# Tuning an antibody against a defensin

The target is a eukaryotic defensin: MQYSIVSRNLIFIIFTFFVSVHMTQAAYNVSFLIGECYGNFHSYVTDCNGSVLFDEGFRDCSRGNYLFQWYDAPSLYCVHAYPQIEPKTNRYIQYTNVNACLEIEGSELSYTITDLPDQIGHCWEP

The starting binder is an antibody Fv: VH: EVKLVESGGGLVKPGGSLKLSCAASGFNFDDYLMSWVRQTPEKRLEWVVSILHDLPLPYLDSVKGRFTVSRDNARNILYLQMTSLRSEDTAMYFCARYKIPENPDDEKDLVWGAGTSVTVSS VL: DVLMTQTPLSLPVSLGDQASISCRSSQTLQTRAGENFLDWFLQKPGQSPKLLIYKASNRASGVPDRFSGSGSGTDFTLKISRVEAEDLGVYYCFQLKKEPFTFGGGTKLEIK

A model of the two together, with the target as the first chain:
Amino acid sequence: MQYSIVSRNLIFIIFTFFVSVHMTQAAYNVSFLIGECYGNFHSYVTDCNGSVLFDEGFRDCSRGNYLFQWYDAPSLYCVHAYPQIEPKTNRYIQYTNVNACLEIEGSELSYTITDLPDQIGHCWEP
Amino acid sequence: EVKLVESGGGLVKPGGSLKLSCAASGFNFDDYLMSWVRQTPEKRLEWVVSILHDLPLPYLDSVKGRFTVSRDNARNILYLQMTSLRSEDTAMYFCARYKIPENPDDEKDLVWGAGTSVTVSS
Amino acid sequence: DVLMTQTPLSLPVSLGDQASISCRSSQTLQTRAGENFLDWFLQKPGQSPKLLIYKASNRASGVPDRFSGSGSGTDFTLKISRVEAEDLGVYYCFQLKKEPFTFGGGTKLEIK
Repeated sequence: MQYSIVSRNLIFIIFTFFVSVHMTQAAYNVSFLIGECYGNFHSYVTDCNGSVLFDEGFRDCSRGNYLFQWYDAPSLYCVHAYPQIEPKTNRYIQYTNVNACLEIEGSELSYTITDLPDQIGHCWEP
Repeated sequence: EVKLVESGGGLVKPGGSLKLSCAASGFNFDDYLMSWVRQTPEKRLEWVVSILHDLPLPYLDSVKGRFTVSRDNARNILYLQMTSLRSEDTAMYFCARYKIPENPDDEKDLVWGAGTSVTVSS
Repeated sequence: DVLMTQTPLSLPVSLGDQASISCRSSQTLQTRAGENFLDWFLQKPGQSPKLLIYKASNRASGVPDRFSGSGSGTDFTLKISRVEAEDLGVYYCFQLKKEPFTFGGGTKLEIK
């Protein structure tokens, strides 16, 4: 009885700690809007140290409302985009302990990405 | 010294064909966006098409299906194959090279050739 | 398509005058980042166009500081503080925010 009770409580404690640690890890939302945009763009998320955390691949930014939406970003991450014509023009925005709302605009020759921290409702439309 | 030399222009009847060439020297041709830009007799400028490596950007709508851009990176030559020519295609055709800035604040680098004349007339 | 309207079509000046050329676009050329995707070119007589100003206000390499660009959104201005003979020719604005990329109709800077 004593051995069984202690063993069961230890299993609960380990499971509770594992679930709590996993559940207390911040998970942030990224919504990458398409503004007035033309061309094919590769978009992805890194840990800001070269490791890719999420990769949407190429999308035609002249269609649709989003490059991507992603819901599992860590406490530090970088959201990237580059045009198909010239990957060397890669641009990114760093985020720390926040959800990301950002927008791409322009053409494969001349484009911007813009942080939109005050656009929460617009960024999370269905 | 950067040089862009266009050739292949001339007088052609409507419905005819021409192939323009632009010989490039003085830079690493493969690294640059190459473009065709034309200037009409009324001095209006039109961006016709661009190509980087082997990937063309969209053509000017009025030439889609009639013009084909290509490049020979081994010989440093940009081409424009023109078919089904119309009187509206009469223009000076310029070759241009453009380095897309890697960073937003980088200096823009755009150079034009001297042009080659195309006249489409009965 | 983005319509680019330049005024005036012809601008007669005396050497040493200040000159001002306007370019208006039918759609905004500015992004939310505040960048304006508008360039200015000069085509001198008998020459091909050359880049003067990019992103509305940045002088290209080798362009004298008497040239300045300003404006944002749909309204842009090129100014020459003291016109020299080498400045004569046709000035074009150009947008590269939206395909198809389009030029203004040109402004001829010429001697009175």

Binder residues are labelled HC (heavy chain) or LC (light chain), and unlabelled residues belong to the target. Numbering is sequential along each chain and follows no antibody scheme.

The site combines loops and strands. The HC covers the loop from Gln84 to Thr89 and reaches Leu109. The LC lies along the stretch from Glu103 to Thr114 and also meets Glu36 and Tyr38.

Nothing here is measured: every structure and every effect on binding is a prediction. Each variant is built on, and compared with, the best design so far, called the parent sequence.

## 1. HC L52Y/L55K

Problem: HC Leu52 packs against Ile85 and Glu86, and HC Leu55 against Gln84 and Ile85. Does L52Y/L55K improve or worsen predicted binding?

Solution: It worsens it greatly, and no reliable complex emerges. A bulky ring and a new charge may together disturb the packing around Ile85, though neither can be blamed individually.

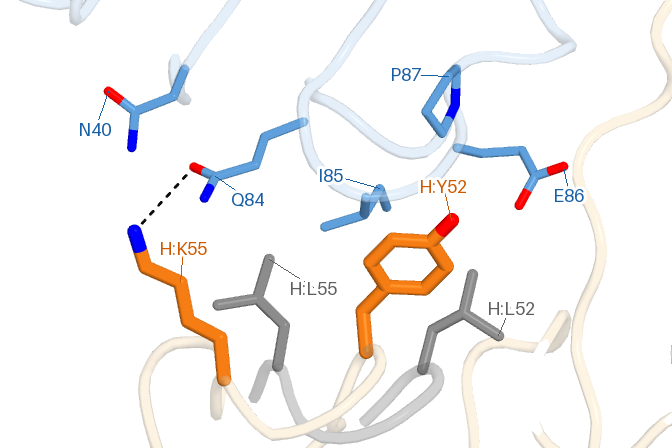
HC L52Y/L55K near Gln84, Ile85 and Glu86, with old side chains gray, new ones orange and target residues blue. Dashes in these pictures mark polar contacts in a single prediction; the text counts only contacts that most of the models share.

## 2. HC L57R/Y98I

Problem: HC Leu57 rests on Ile85 and Leu109, while HC Tyr98 grazes Leu109. Compared with the parent sequence, does L57R/Y98I have improved predicted binding?

Solution: No, it declines sharply, leaving the binding mode uncertain. Arginine seems a poor partner for two hydrophobic residues, but losing the tyrosine could also matter.

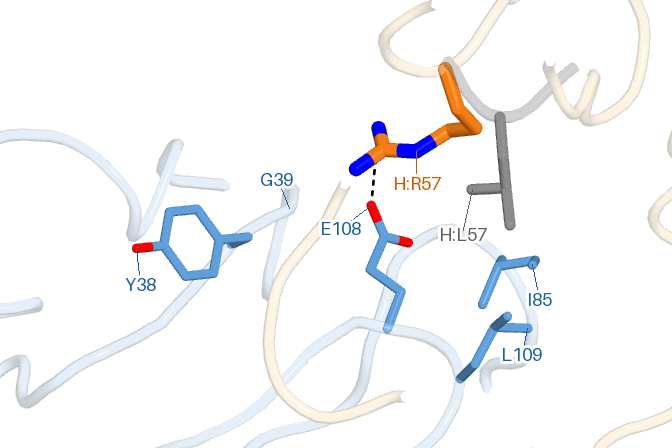
HC L57R beside Ile85, Glu108 and Leu109.

## 3. HC Y98K/P104A

Problem: HC Tyr98 brushes Leu109, and HC Pro104 leans on Arg91. Will Y98K/P104A let the modelled binder engage the target more strongly?

Solution: No, far less strongly, with no dependable pose. The tyrosine ring and rigid proline may help shape CDR-H3, the third HC binding loop.

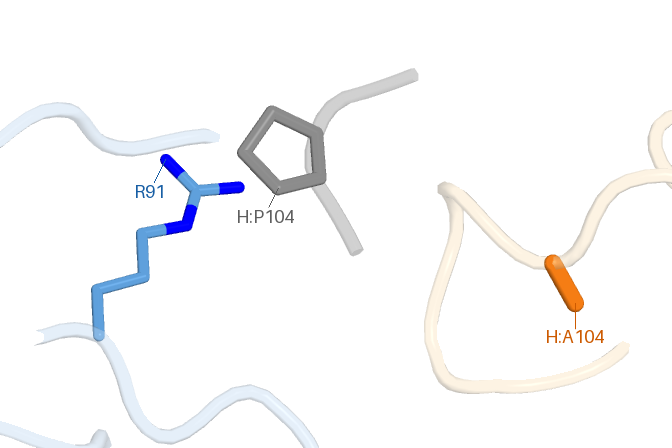
HC P104A beside Arg91, overlaid on the parent's pose.

## 4. HC Y98I/E102Y

Problem: HC Glu102 packs against Lys88, and HC Tyr98 sits at the edge of Leu109. Does Y98I/E102Y leave the predicted affinity intact?

Solution: No, it drops steeply, and the antibody cannot be placed with confidence. Every variant replacing HC Tyr98 fares this way, suggesting a structural role, although each carries another substitution too.

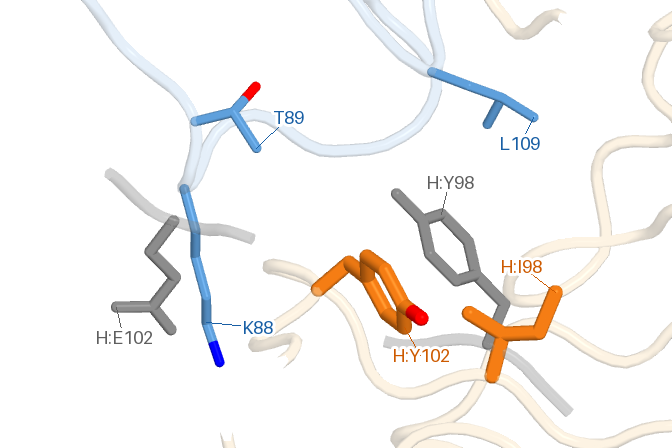
HC Y98I/E102Y with Lys88, Thr89 and Leu109, overlaid on the parent's pose.

## 5. HC L52K/P101Q

Problem: HC Leu52 lies against Ile85 and Glu86, and HC Pro101 just reaches Thr89. Does L52K/P101Q improve or worsen predicted binding?

Solution: It improves it greatly, and this variant becomes the parent sequence. HC Lys52 keeps the Ile85 packing and adds a salt bridge to Glu86, while HC Gln101 only grazes Thr89. Lysine's carbon chain and charged tip suit this mixed surface, making it the likelier contributor, though the pair is tested together.

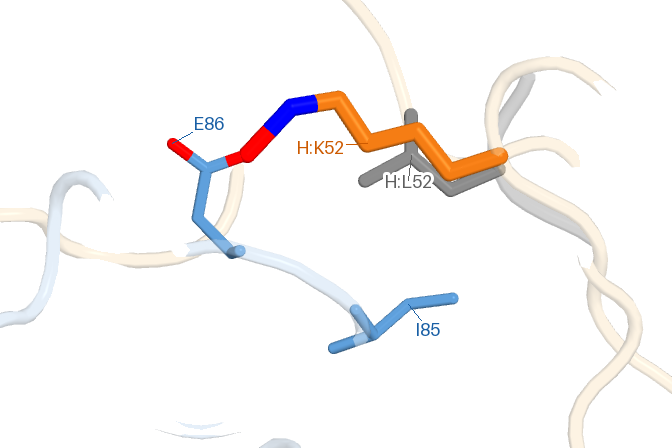
HC L52K beside Ile85 and Glu86.

## 6. LC A33E/K97R

Problem: LC Ala33 packs on Thr112. LC Lys97 forms a salt bridge with Glu36 and a backbone hydrogen bond with Ser107. Does A33E/K97R show better predicted binding than the parent sequence?

Solution: No, it declines severely, and no convincing complex forms. Glutamate may be too large beside Thr112, or arginine's broader head may fit poorly despite keeping the charge.

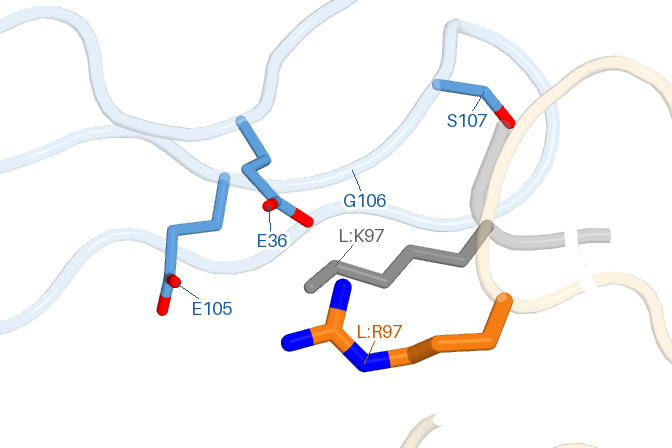
LC K97R with Glu36, Glu105, Gly106 and Ser107.

## 7. HC L57F and LC F37D

Problem: HC Leu57 contacts Ile85, Glu108 and Leu109, while LC Phe37 covers Ser110, Tyr111 and Thr112. Will L57F/F37D make the modelled binder engage more strongly?

Solution: No, less strongly. HC Phe57 keeps the same partners, but LC Asp37 trades the ring's packing for a hydrogen bond to Ser110. LC Thr31 loses its hydrogen bond to Thr112, and LC Ala33 and LC Glu35 lose their packing there. This loosening probably outweighs the gains, which include a salt bridge from LC Lys98 to Glu36.

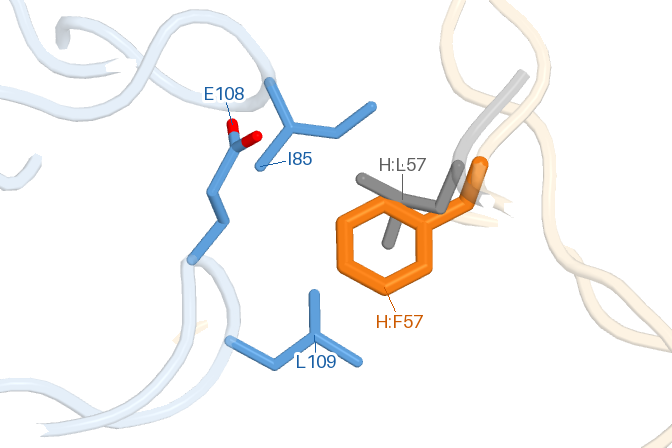
HC L57F beside Ile85, Glu108 and Leu109.

## 8. LC L96D

Problem: LC Leu96 packs on Ser110 and makes a backbone hydrogen bond with Ser107. Does L96D leave the predicted affinity intact?

Solution: No, it actually increases, and the substitution joins the parent sequence. LC Asp96 retains the Ser107 bond and now hydrogen-bonds to Ser110. The serine hydroxyl likely prefers a polar partner to leucine's hydrocarbon.

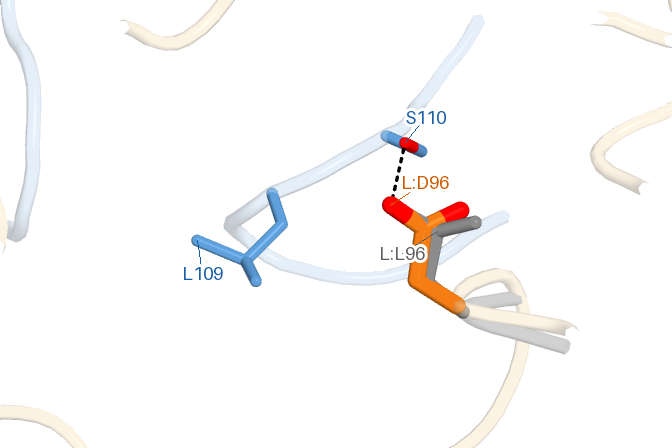
LC L96D beside Leu109 and Ser110.

## 9. HC L55G/P56I

Problem: HC Leu55 packs on Gln84 and Ile85, whereas HC Pro56 has no lasting target contact. Does L55G/P56I improve or worsen predicted binding?

Solution: Neither; it looks neutral, so the parent sequence stays. Both new residues merely skim Ile85. The leucine's packing may be dispensable, or the neighbouring isoleucine may compensate.

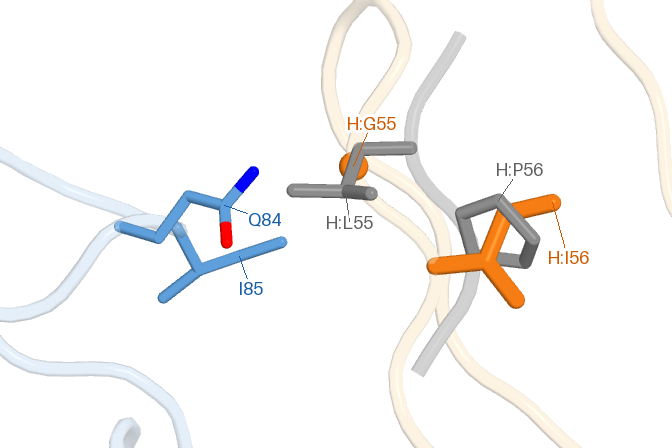
HC L55G/P56I near Gln84 and Ile85.

## 10. LC A33M

Problem: LC Ala33 sits against Thr112 and makes a backbone hydrogen bond with Thr114. Does A33M improve predicted binding over the parent sequence?

Solution: No, it declines dramatically, with no trustworthy pose. This position probably lies too close to the target strand for a long side chain, which would also fit the earlier glutamate result.

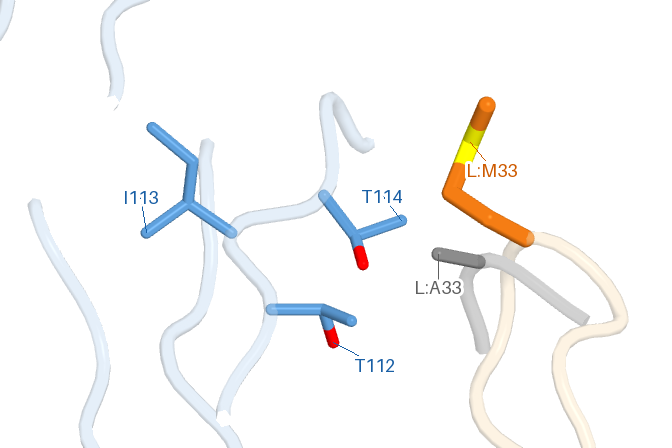
LC A33M beside Thr112, Ile113 and Thr114.

## 11. HC L33Y

Problem: HC Leu33 packs against both Ile85 and Leu109. Will L33Y let the modelled binder grip the target more strongly?

Solution: No, far less strongly, and the complex becomes uncertain. Leucine appears well matched to this hydrophobic patch, where a rigid ring with a polar tip may not fit.

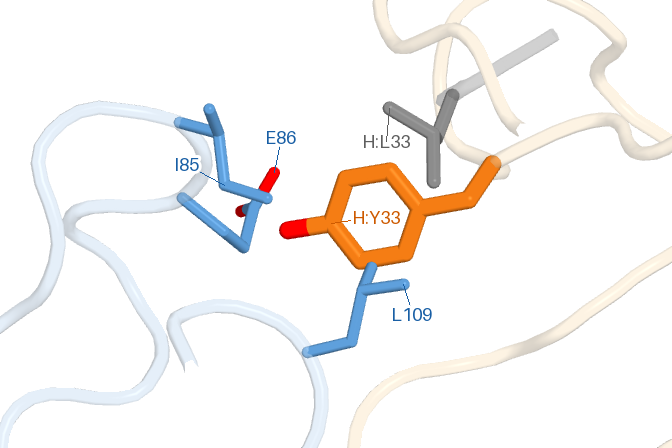
HC L33Y with Ile85, Glu86 and Leu109.

## 12. LC F37Y

Problem: LC Phe37 lies across Ser110, Tyr111 and Thr112. Does F37Y leave the predicted affinity intact?

Solution: No, it drops sharply, and no reliable arrangement is found. The only addition is a hydroxyl, which may clash or be buried without a partner. Together with the aspartate variant, this suggests a need for a nonpolar ring.

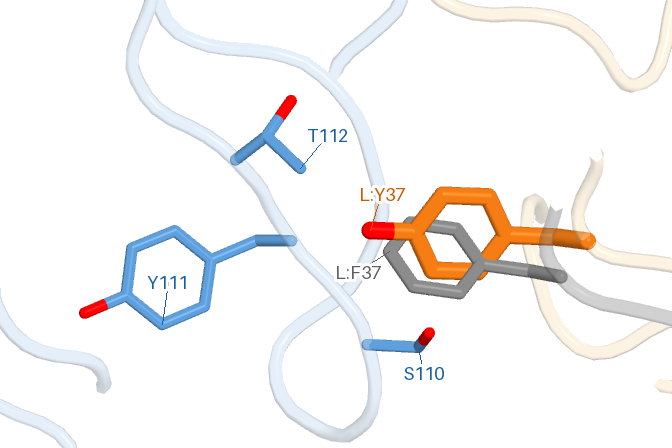
LC F37Y beside Ser110, Tyr111 and Thr112.

## 13. HC Q101P/L110M

Problem: HC Gln101 lightly touches Thr89 and Arg91, and HC Leu110 makes no consistent target contact. Does Q101P/L110M improve or worsen predicted binding?

Solution: It improves it, and both substitutions are carried forward. The restored HC Pro101 only grazes Thr89, and HC Met110 still has no steady partner, so contacts do not explain the gain. Proline may stiffen the loop. Doing well without the glutamine also points to HC Lys52 as the source of variant 5's advance.

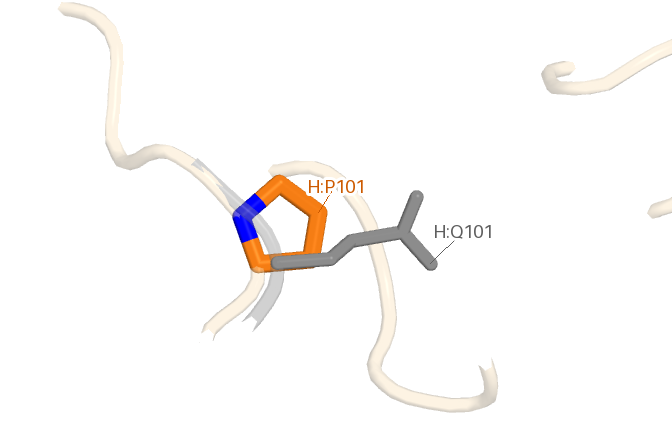
HC Q101P, with no target residue close enough to draw.

## 14. HC P101K/E102W

Problem: HC Pro101 skims Thr89, and HC Glu102 rests against Lys88. Compared with the parent sequence, does P101K/E102W have improved predicted binding?

Solution: No, it declines heavily. HC Lys101 now packs on Lys88, HC Trp102 packs on Thr89 and Arg91, and LC Glu35 gains a salt bridge to Arg91. Meanwhile, HC Leu55 loses Ile85 and LC Arg32 loses Leu116. Added bulk and positive charge beside Lys88 and Arg91 may cost more than the new contacts return.

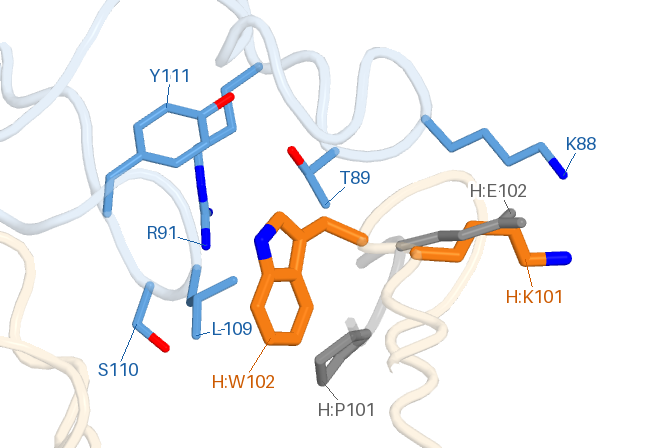
HC P101K/E102W near Lys88, Thr89 and Arg91.

## 15. HC L57I and LC D96E

Problem: HC Leu57 packs on Ile85 and Leu109, while LC Asp96 bonds to Ser107 through the backbone and also hydrogen-bonds to Ser110. Will L57I/D96E make the modelled binder engage more strongly?

Solution: No, less strongly. Both positions keep their contacts and LC Glu96 adds packing on Ser110, but HC Leu55 slips off Ile85. The contacts explain little here; altered branching or a longer acid may subtly spoil the fit.

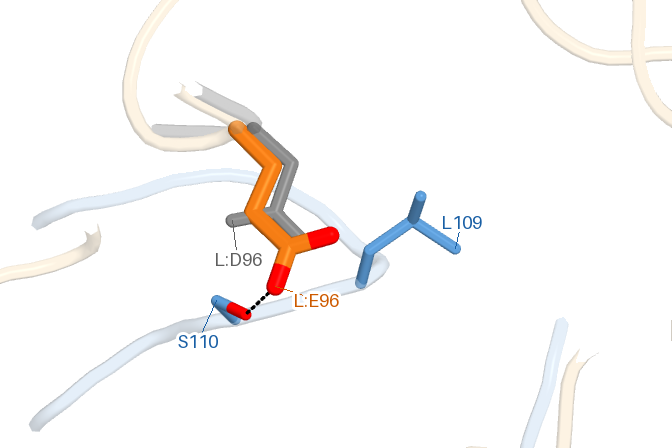
LC D96E beside Leu109 and Ser110.

## 16. HC L33V/L55V

Problem: HC Leu33 contacts Ile85 and Leu109, and HC Leu55 contacts Gln84 and Ile85. Does L33V/L55V leave the predicted affinity intact?

Solution: No, it falls steeply, leaving no credible pose. Since even glycine is tolerated at HC position 55 in variant 9, suspicion falls on HC Val33, which may be too short to fill the patch.

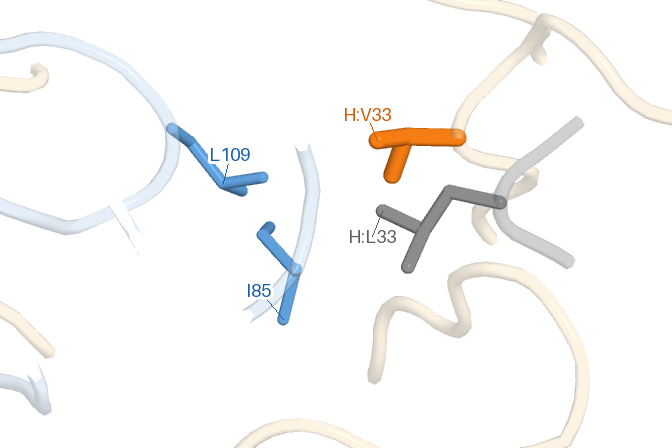
HC L33V beside Ile85 and Leu109.

## 17. HC E102A/P104N

Problem: HC Glu102 packs on Lys88, and HC Pro104 now only brushes Arg91. Does E102A/P104N improve or worsen predicted binding?

Solution: Neither; it looks neutral, and the parent sequence is kept. HC Ala102 still meets Lys88, while HC Asn104 has no steady contact. Among other shifts, LC Lys98 gains a salt bridge to Glu36 and HC Leu55 loses Ile85. Neither the acid nor the proline seems essential.

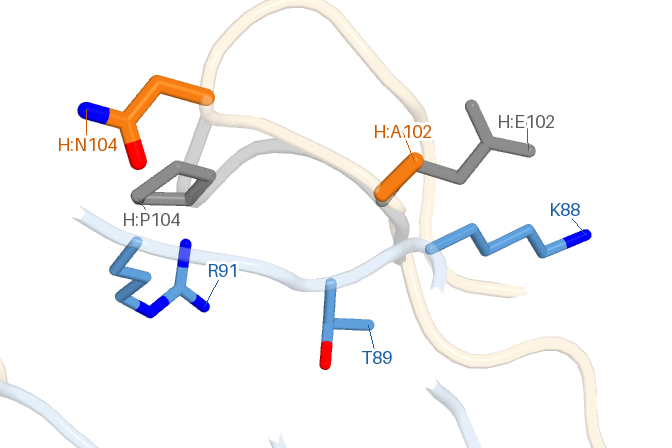
HC E102A/P104N near Lys88, Thr89 and Arg91.

## The best design

Variant 13 is the best overall: VH: EVKLVESGGGLVKPGGSLKLSCAASGFNFDDYLMSWVRQTPEKRLEWVVSIKHDLPLPYLDSVKGRFTVSRDNARNILYLQMTSLRSEDTAMYFCARYKIPENPDDEKDMVWGAGTSVTVSS VL: DVLMTQTPLSLPVSLGDQASISCRSSQTLQTRAGENFLDWFLQKPGQSPKLLIYKASNRASGVPDRFSGSGSGTDFTLKISRVEAEDLGVYYCFQDKKEPFTFGGGTKLEIK

It differs from the start by HC L52K/L110M and LC L96D. Its predicted binding is far better than the starting design's, and its interface is modelled with confidence.

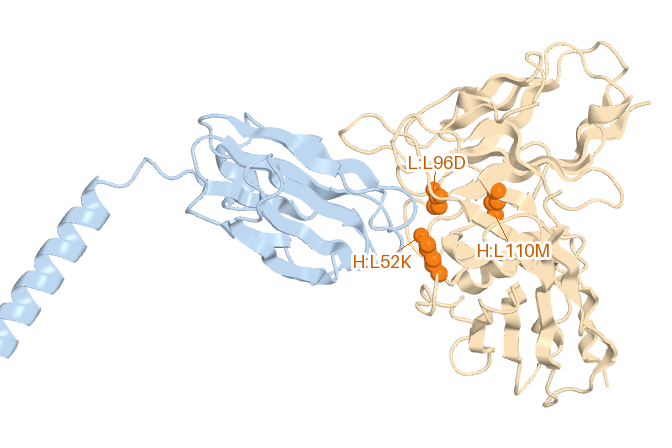
The whole final complex, with the target pale blue, the binder pale orange and side chains that differ from the start as orange spheres.

## What this target wants

The predictions favor a snug hydrophobic cover for Ile85 and Leu109, with leucine at HC positions 33 and 57. Beside it, they favor lysine at HC position 52, which packs on Ile85 while pairing with Glu86. In CDR-H3, the favored combination is HC Tyr98, HC Pro101 and HC Met110, though none is tested alone.

On the LC, they favor a small residue at position 33 against Thr112, phenylalanine at 37 across Ser110 to Thr112, and aspartate at 96 to hydrogen-bond with Ser110. The best design also retains salt bridges from LC Arg32 to Glu103 and from LC Lys97 to Glu36.

HC positions 55, 56, 102 and 104 accept some changes without predicted gain. The predictions argue against resizing HC Leu33, enlarging LC Ala33, adding polarity at LC position 37, or crowding Lys88 and Arg91 with bulky or positive side chains.